# Editing a minibinder against dihydrofolate reductase

Target, dihydrofolate reductase from Pancrustacea: MSVKLNVIVAVSENMGIGINGELPWRLKKEMAYFKRMTKCTNDSSKQNAVIMGRKTWESIPGKNRPLDGRINVVLSRQNLMLGPNVLVCNSLNSALHRLQEPPLAGTIEFIPALSSTSFLLQEAMTSPHCFRIYLTKVLKAFKCDTFLPEVPGNTFRLVR

Starting binder: QVYEISVRGGGRTYYFRARVVEDDDDDDDDEVWRLRLELLRGPNSDDRGLFLYLLYYLLRLWSRRRRDRRRRQ

Co-folded model of the target and the binder:
């Protein structure tokens, strides 16, 4: 059975997705949307697993970490000890593998990846497990150091 | 609303489903637009430009359409 990966990306009016590995904004409504989308399940016997980079993890206020009711997966090449209830993996592929192993196998309904860096975004979007992309455009400009890349003209075209 | 989209590039055709996620009755938040994009059918692709092209294009089209609808209300 193939695991299904979902990509969460938010883009500002100036096409930014991140600053220093974190989201460029802290909007109350976007945080509420994020919680609702990542926590809700159709099967009450299952949980969701949220994949995020280390800096995104660190940007969550300590009182809100780990994200309750969800399996927290933090990507880092460093040997981090974030507590017994947080999985630390050195790559997206190793995280997906771990989520398919006992005791977690079969207990996870939805696997969103929060993409605030171009590396995680590109890795997730090119993964053979990529199933859906959840895009939000924030209609304000923010200071960013990472942006949604422009596509070279005439490479692709809509057919219908 | 659900749209099925075909994109041609490099002699291949890719098929996507785009669902607009609307925030009914959200008076404070003209600030965001949301989309759900799902690959329906096509070859496995590590062509990063394909998804970026589609995200960029849909985001601009959707933002314009929602802004027009609110202005008419």
């Amino acid at each position: 059975m193939s695991v299904k990966l979902n990509v969460i990306v938010a883009v500002s009016e100036n096409m930014g997705i991140g600053i220093n590995g974190e989201l460029p904004w802290r909007l109350k409504k976007e945080m509420a949307y994020f919680k609702r989308m990542t926590k809700c399940t159709n099967d009450s016997s299952k949980q969701n697993a949220v994949i995020m980079g280390r800096k995104t993890w660190e940007s969550i206020p300590g009182k809100n970490r780990p994200l309750d009711g969800r399996i927290n997966v933090v990507l880092s090449r460093q040997n981090l000890m974030l507590g017994p209830n947080v999985l630390v993996c050195n790559s997206l592929n190793s995280a997906l593998h771990r989520l398919q192993e006992p005791p977690l196998a079969g207990t996870i309904e939805f696997i969103p990846a929060l993409s605030s860096t171009s590396f995680l975004l590109q890795e997730a979007m090119t993964s053979p497990h990529c199933f859906r992309i959840y895009l939000t455009k924030v209609l304000k400009a923010f200071k960013c150091d990472t942006f949604l890349p422009e596509v070279p003209g005439n490479t692709f075209r809509l057919v219908r | 609303q659900v749209y099925e989209i075909s994109v041609r590039g490099g002699g291949r055709t890719y098929y996507f489903r785009a669902r607009v996620v609307e925030d009914d009755d959200d008076d404070d938040d003209d600030e965001v637009w949301r989309l759900r994009l799902e690959l329906l059918r096509g070859p496995n692709s590590d062509d990063r430009g394909l998804f970026l092209y589609l995200l960029y294009y849909l985001l601009r089209l959707w933002s314009r359409r929602r802004r027009d609808r609110r202005r008419r209300q």

Every structure and outcome here is a model's prediction, not an experimental finding.

## 1. L37K+L59F

Q: Binder L37 makes a backbone hydrogen bond to target I133, and helix residue L59 touches target L135 and K137. Does L37K+L59F send predicted binding up, down, or flat?

A: Sharply down, with no reliable pose. A buried charge or an oversized ring could be responsible.

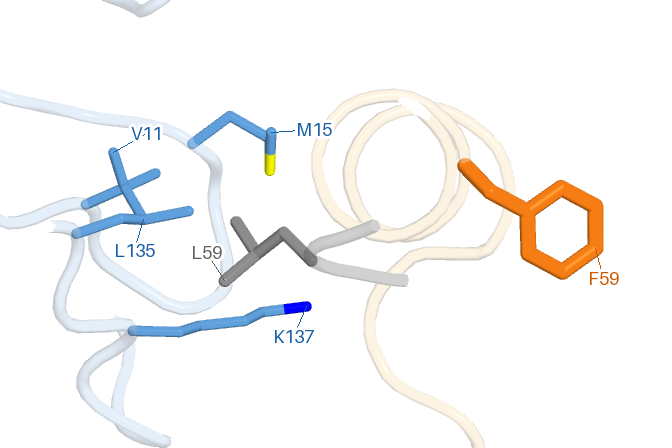
L59F overlaid on the parent's pose near target M15, L135 and K137, with the old side chain gray, the new orange and the target blue. Here and below, any dashes link polar atoms that lie close in one sampled model; the discussion ignores those that don't recur across predictions.

## 2. E31P+R36E

Q: Binder E31 bonds to target L139 through the backbone, while R36 lies against target Y134 and the positive R132. Is E31P+R36E a predicted gain, loss, or wash?

A: A gain, and the new parent. P31 keeps the bond and nestles against L139, while E36 still touches Y134. Added nonpolar contact and relief of charge repulsion may both contribute.

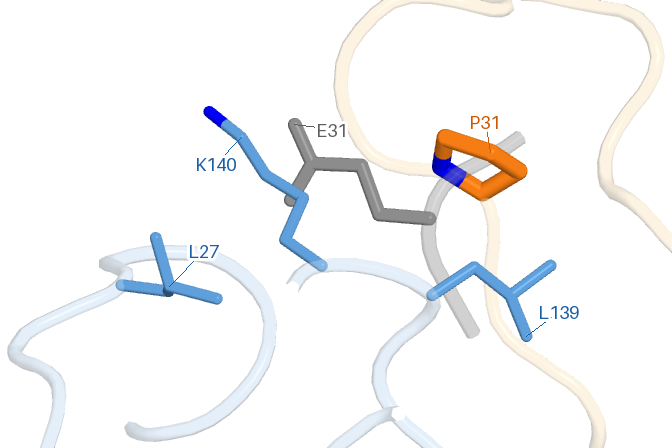
E31P beside target L27, L139 and K140.

## 3. P31A+L39I

Q: Binder P31 rests on target L139, and L39 shares a backbone bond with target F131. Does P31A+L39I improve predicted binding, or is it a liability?

A: Neither, so the parent stays. A31 preserves the L139 contacts, and I39 keeps its bond while touching target C130 and F131. Proline seems dispensable here.

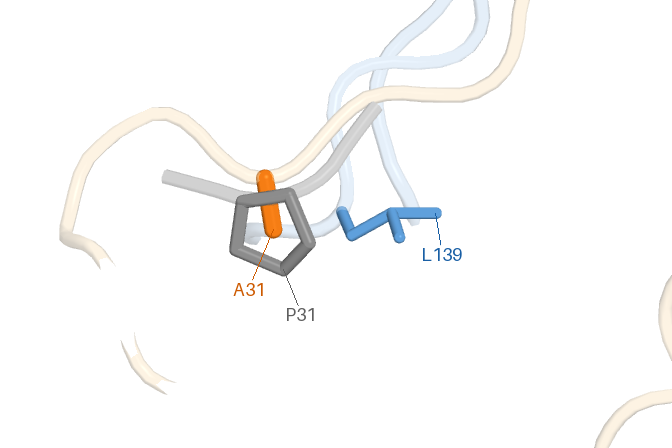
P31A beside target L139.

## 4. E36K+R66N

Q: Binder E36 touches target Y134, and R66 meets target L139 and forms a salt bridge with target E13. Is E36K+R66N predicted to harm or help?

A: Harm, apparently. K36 has no steady contact, and N66 retains only L139. Restoring positive charge near target R132 is a plausible cause, though the lost bridge may contribute.

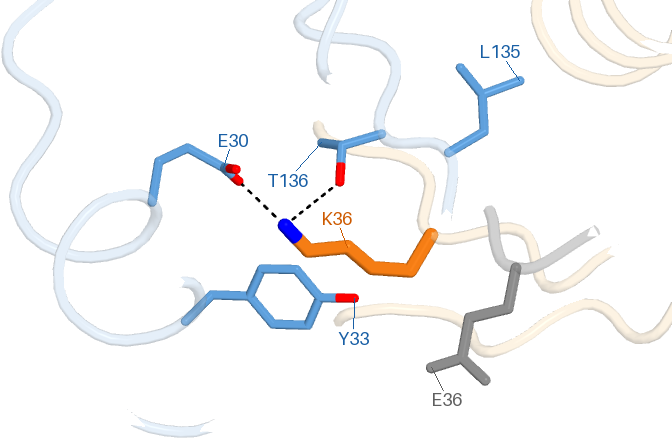
E36K, with the parent overlaid on the new pose, near target Y33, L135 and T136.

## 5. D23S+L37Q

Q: Binder D23 has no steady target contact, and L37 pairs with the backbone of target I133. What's the predicted binding outcome of D23S+L37Q?

A: A large reduction, leaving the pose uncertain. Both polar replacements of L37 accompany a collapse, suggesting that it needs to be nonpolar, although neither is tested alone.

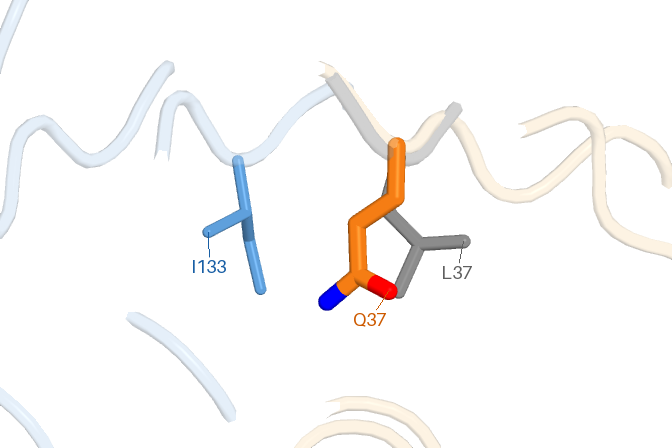
L37Q beside target I133.

## 6. D24Q+V32I

Q: Binder D24 lacks a lasting contact, while V32 sits against target T136 and V138. Is D24Q+V32I neutral for predicted binding?

A: Yes, and it is not kept. Q24 hydrogen-bonds to target K29, while I32 holds V138 but loses T136. These small changes may offset each other.

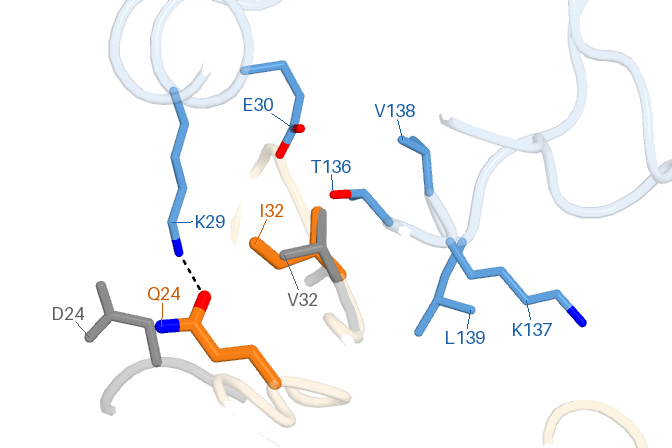
V32I and D24Q near target K29, T136 and V138.

## 7. R34L

Q: Binder R34 forms a salt bridge with target E30, lies along target Y33 and T136, and hydrogen-bonds to T136. Up, down, or flat: how does R34L affect predicted binding?

A: Far down, and no dependable pose remains. Leucine can supply neither the charge nor the side-chain hydrogen bond, so this arginine probably anchors the strand.

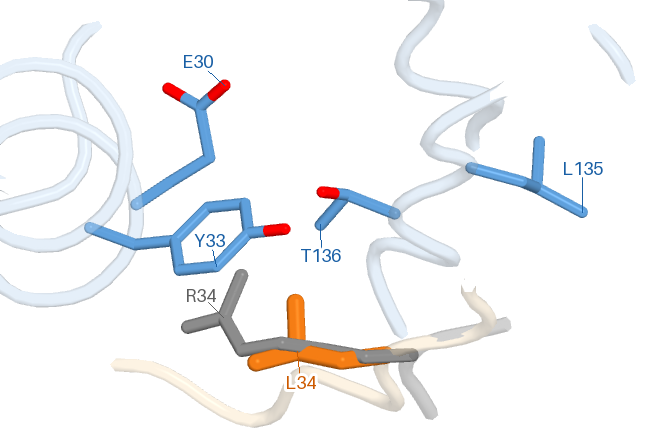
R34L near target E30, Y33 and T136.

## 8. E36F+L50K

Q: Binder E36 contacts target Y134, and helix residue L50 contacts target F156. A quick check on E36F+L50K: predicted gain, loss, or wash?

A: A heavy loss, with the binder no longer reliably placed. Lysine may suit the nonpolar F156 patch poorly, or phenylalanine may crowd position 36.

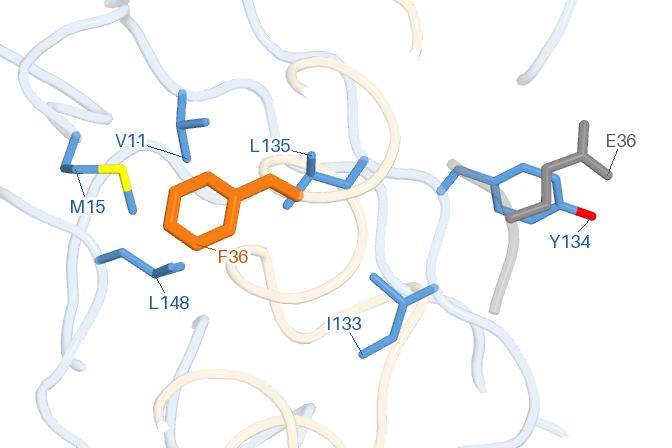
E36F overlaid on the parent's pose near target I133, Y134 and L135.

## 9. R48Q+R66F

Q: Binder R48 touches target T126, while R66 bridges to target E13 and touches target L139. Is R48Q+R66F expected to improve binding, or be a liability?

A: Neither, and the parent stands. Q48 keeps T126 and F66 keeps L139. The E13 bridge looks expendable, which points toward E36K as the problem in variant 4.

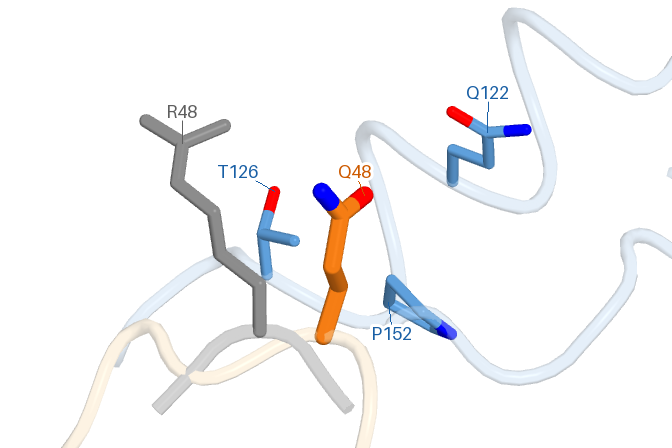
R48Q near target Q122, T126 and P152.

## 10. L59H

Q: Binder L59 lies among target M15, L135 and K137. Is L59H harmful or helpful to predicted binding?

A: Harmful, apparently. H59 keeps M15 and gains a hydrogen bond to K137, but loses L135. The bond probably cannot repay putting a polar ring on a largely greasy surface.

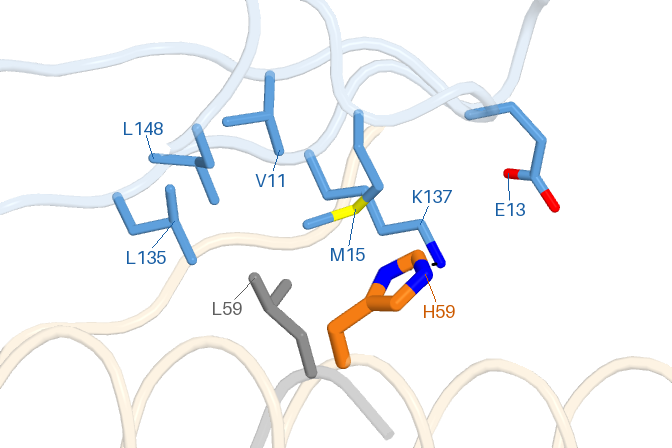
L59H among target M15, L135 and K137.

## 11. I5V+L59R

Q: Binder I5 grazes target L158 and R160, and L59 meets target M15, L135 and K137. What binding outcome is predicted for I5V+L59R?

A: A reduction. V5 grazes the same pair, while R59 holds only M15. Arginine is the likelier cause, bringing positive charge near K137 and giving up leucine's fit.

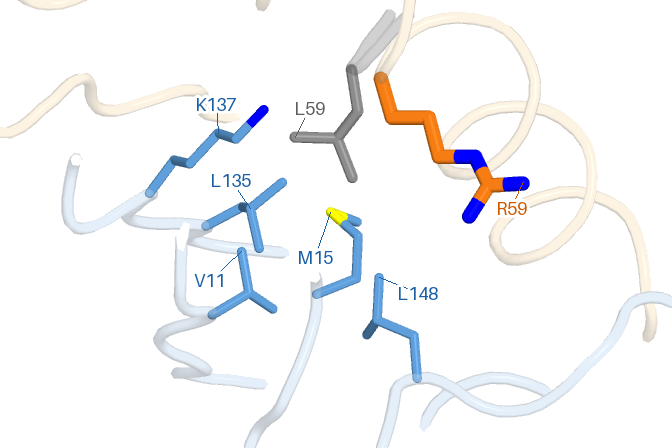
L59R near target M15, L135 and K137.

## 12. L35P

Q: Binder L35 pairs backbone to backbone with target L135. Is L35P a neutral change for predicted binding?

A: No, it's severely detrimental, and the pose becomes unreliable. Proline lacks an amide hydrogen and distorts strands, so it likely breaks the pairing.

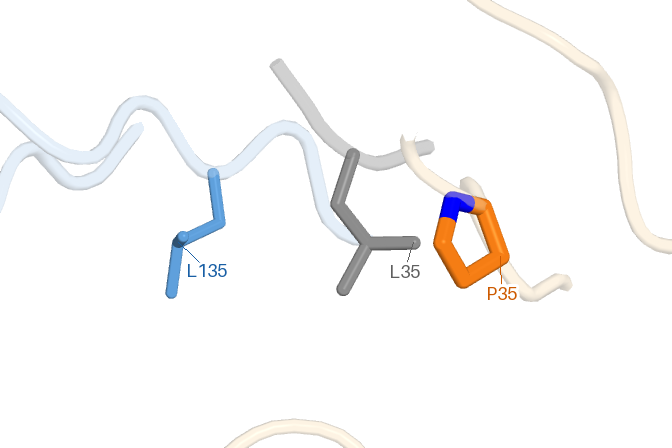
L35P overlaid on the parent's pose beside target L135.

## 13. E38L+Y53I

Q: Binder E38 touches target F131 and forms a salt bridge with target R132. Binder Y53 contacts target V151, F156 and R157 and hydrogen-bonds to the L158 backbone. Does E38L+Y53I move predicted binding up, down, or leave it flat?

A: Steeply down. L38 retains only F131, and I53 only V151 and F156. Both lose a polar link, and either loss could matter.

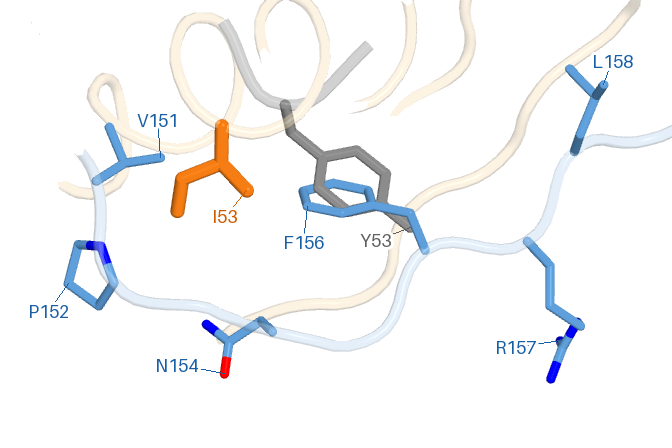
Y53I near target V151, F156, R157 and L158.

## 14. D30E+R41D

Q: Binder D30 only brushes target L27 and K140, and R41 has no steady contact. Gain, loss, or wash: what is predicted for D30E+R41D?

A: A gain, and it becomes the parent. The longer binder E30 reaches K140 in a salt bridge, and binder D29 gains contacts with target K29. D41 makes no steady contact, but its charge may suit this lysine- and arginine-rich face.

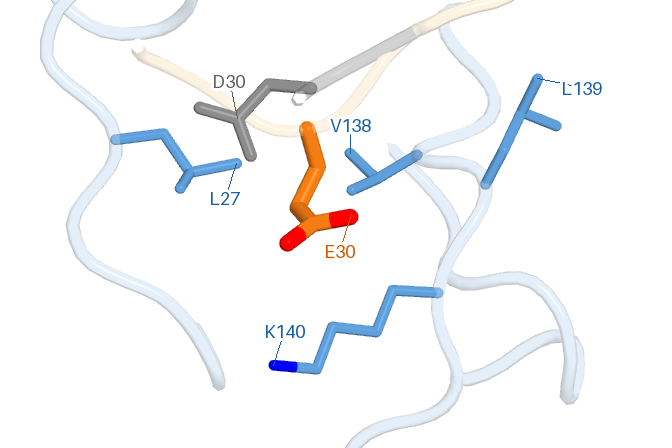
D30E near target L27, L139 and K140.

## 15. L35I

Q: Binder L35 holds target L135 through a backbone bond. Does L35I improve predicted binding, or is it a liability?

A: It improves it and is carried forward. I35 keeps the bond and adds side-chain contact with L135, while binder D23 gains a bond to target K29. Isoleucine's branched shape favors strands, which may steady the pairing.

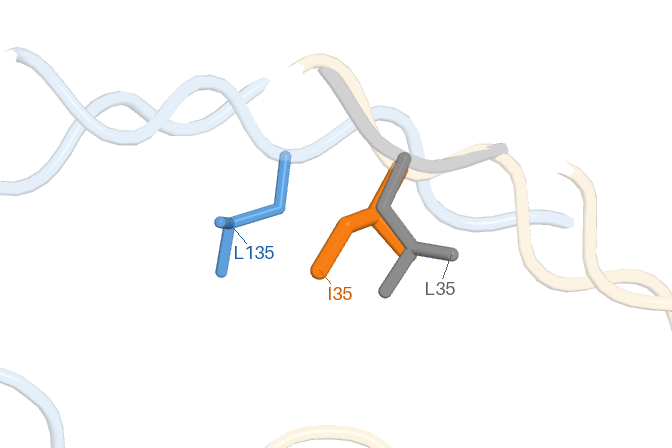
L35I beside target L135.

## 16. E30D+L55F

Q: Binder E30 rests against target K140, and helix residue L55 against target M125, I133 and L135. Is E30D+L55F predicted to be harmful or helpful?

A: Very harmful, apparently. D30 loses K140, and the nearby binder D23 and D29 lose hydrogen bonds to target K29. F55 additionally reaches target V9 and L148, yet may overfill the space; neither edit is isolated.

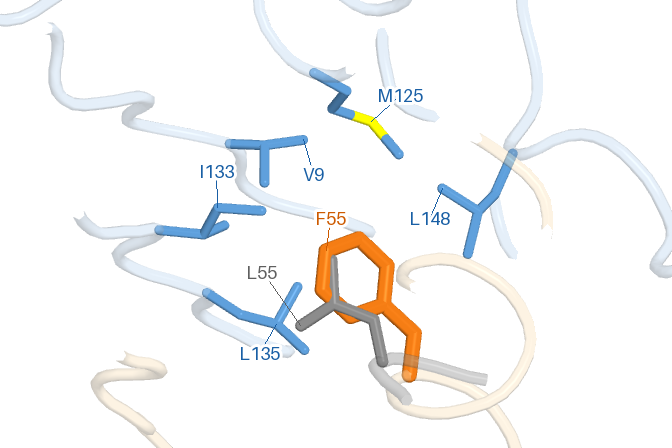
L55F among target V9, M125, I133, L135 and L148.

## 17. R8Y+L59E

Q: Binder R8 bonds to the backbone of target R157, close to its like charge, and L59 touches target M15 and K137. What's the predicted outcome of R8Y+L59E?

A: A large reduction in binding. Y8 keeps the bond and lies against target R157 and V159, while E59 adds a salt bridge to K137. These contacts don't explain the drop, but the cost of burying glutamate would fit the other polar replacements of L59.

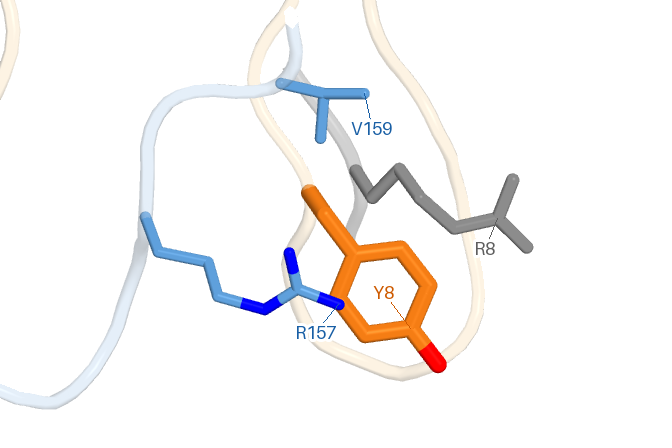
R8Y beside target R157 and V159.

## What this target wants

The best design is variant 15, carrying D30E+E31P+L35I+R36E+R41D. It has a confidently modelled interface and is predicted to bind far better than the start.

Final binder: QVYEISVRGGGRTYYFRARVVEDDDDDDDEPVWRIELELLDGPNSDDRGLFLYLLYYLLRLWSRRRRDRRRRQ

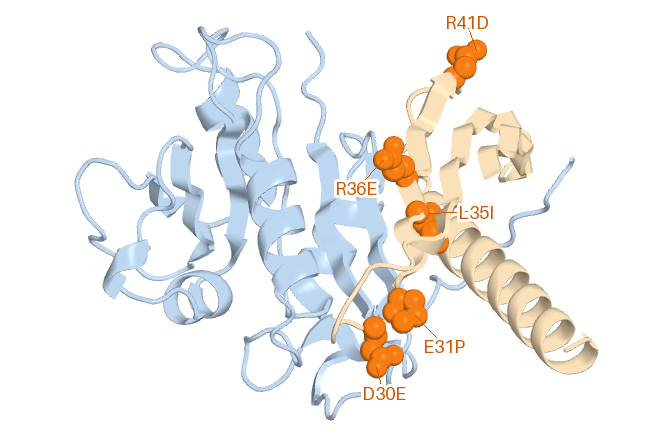
The final complex, with the target pale blue, the binder pale orange and the changed side chains as orange spheres.

The predictions favor a binder that pairs strands with the target. Binder positions 31, 33, 35, 37 and 39 bond to the backbone from target L139 to F131, while 6 and 8 pair with target V159 and R157. Isoleucine suits 35, proline does not, and 37 appears to need a nonpolar side chain.

The favored charges complement the target's. Arginine at binder 34, facing target E30, has the clearest support. Evidence from paired edits favors glutamate at binder 30 near target K140, and at 36 and 38 near target R132.

On the binder helix, the predictions favor keeping L50 and Y53 against target F156, L55 against target M125, I133 and L135, and L59 against target M15 and K137. Binder 48 and 66 appear more forgiving. Avoid positive charge at 36, extra bulk at 55, and polar side chains at 59, even those that gain a hydrogen bond or salt bridge.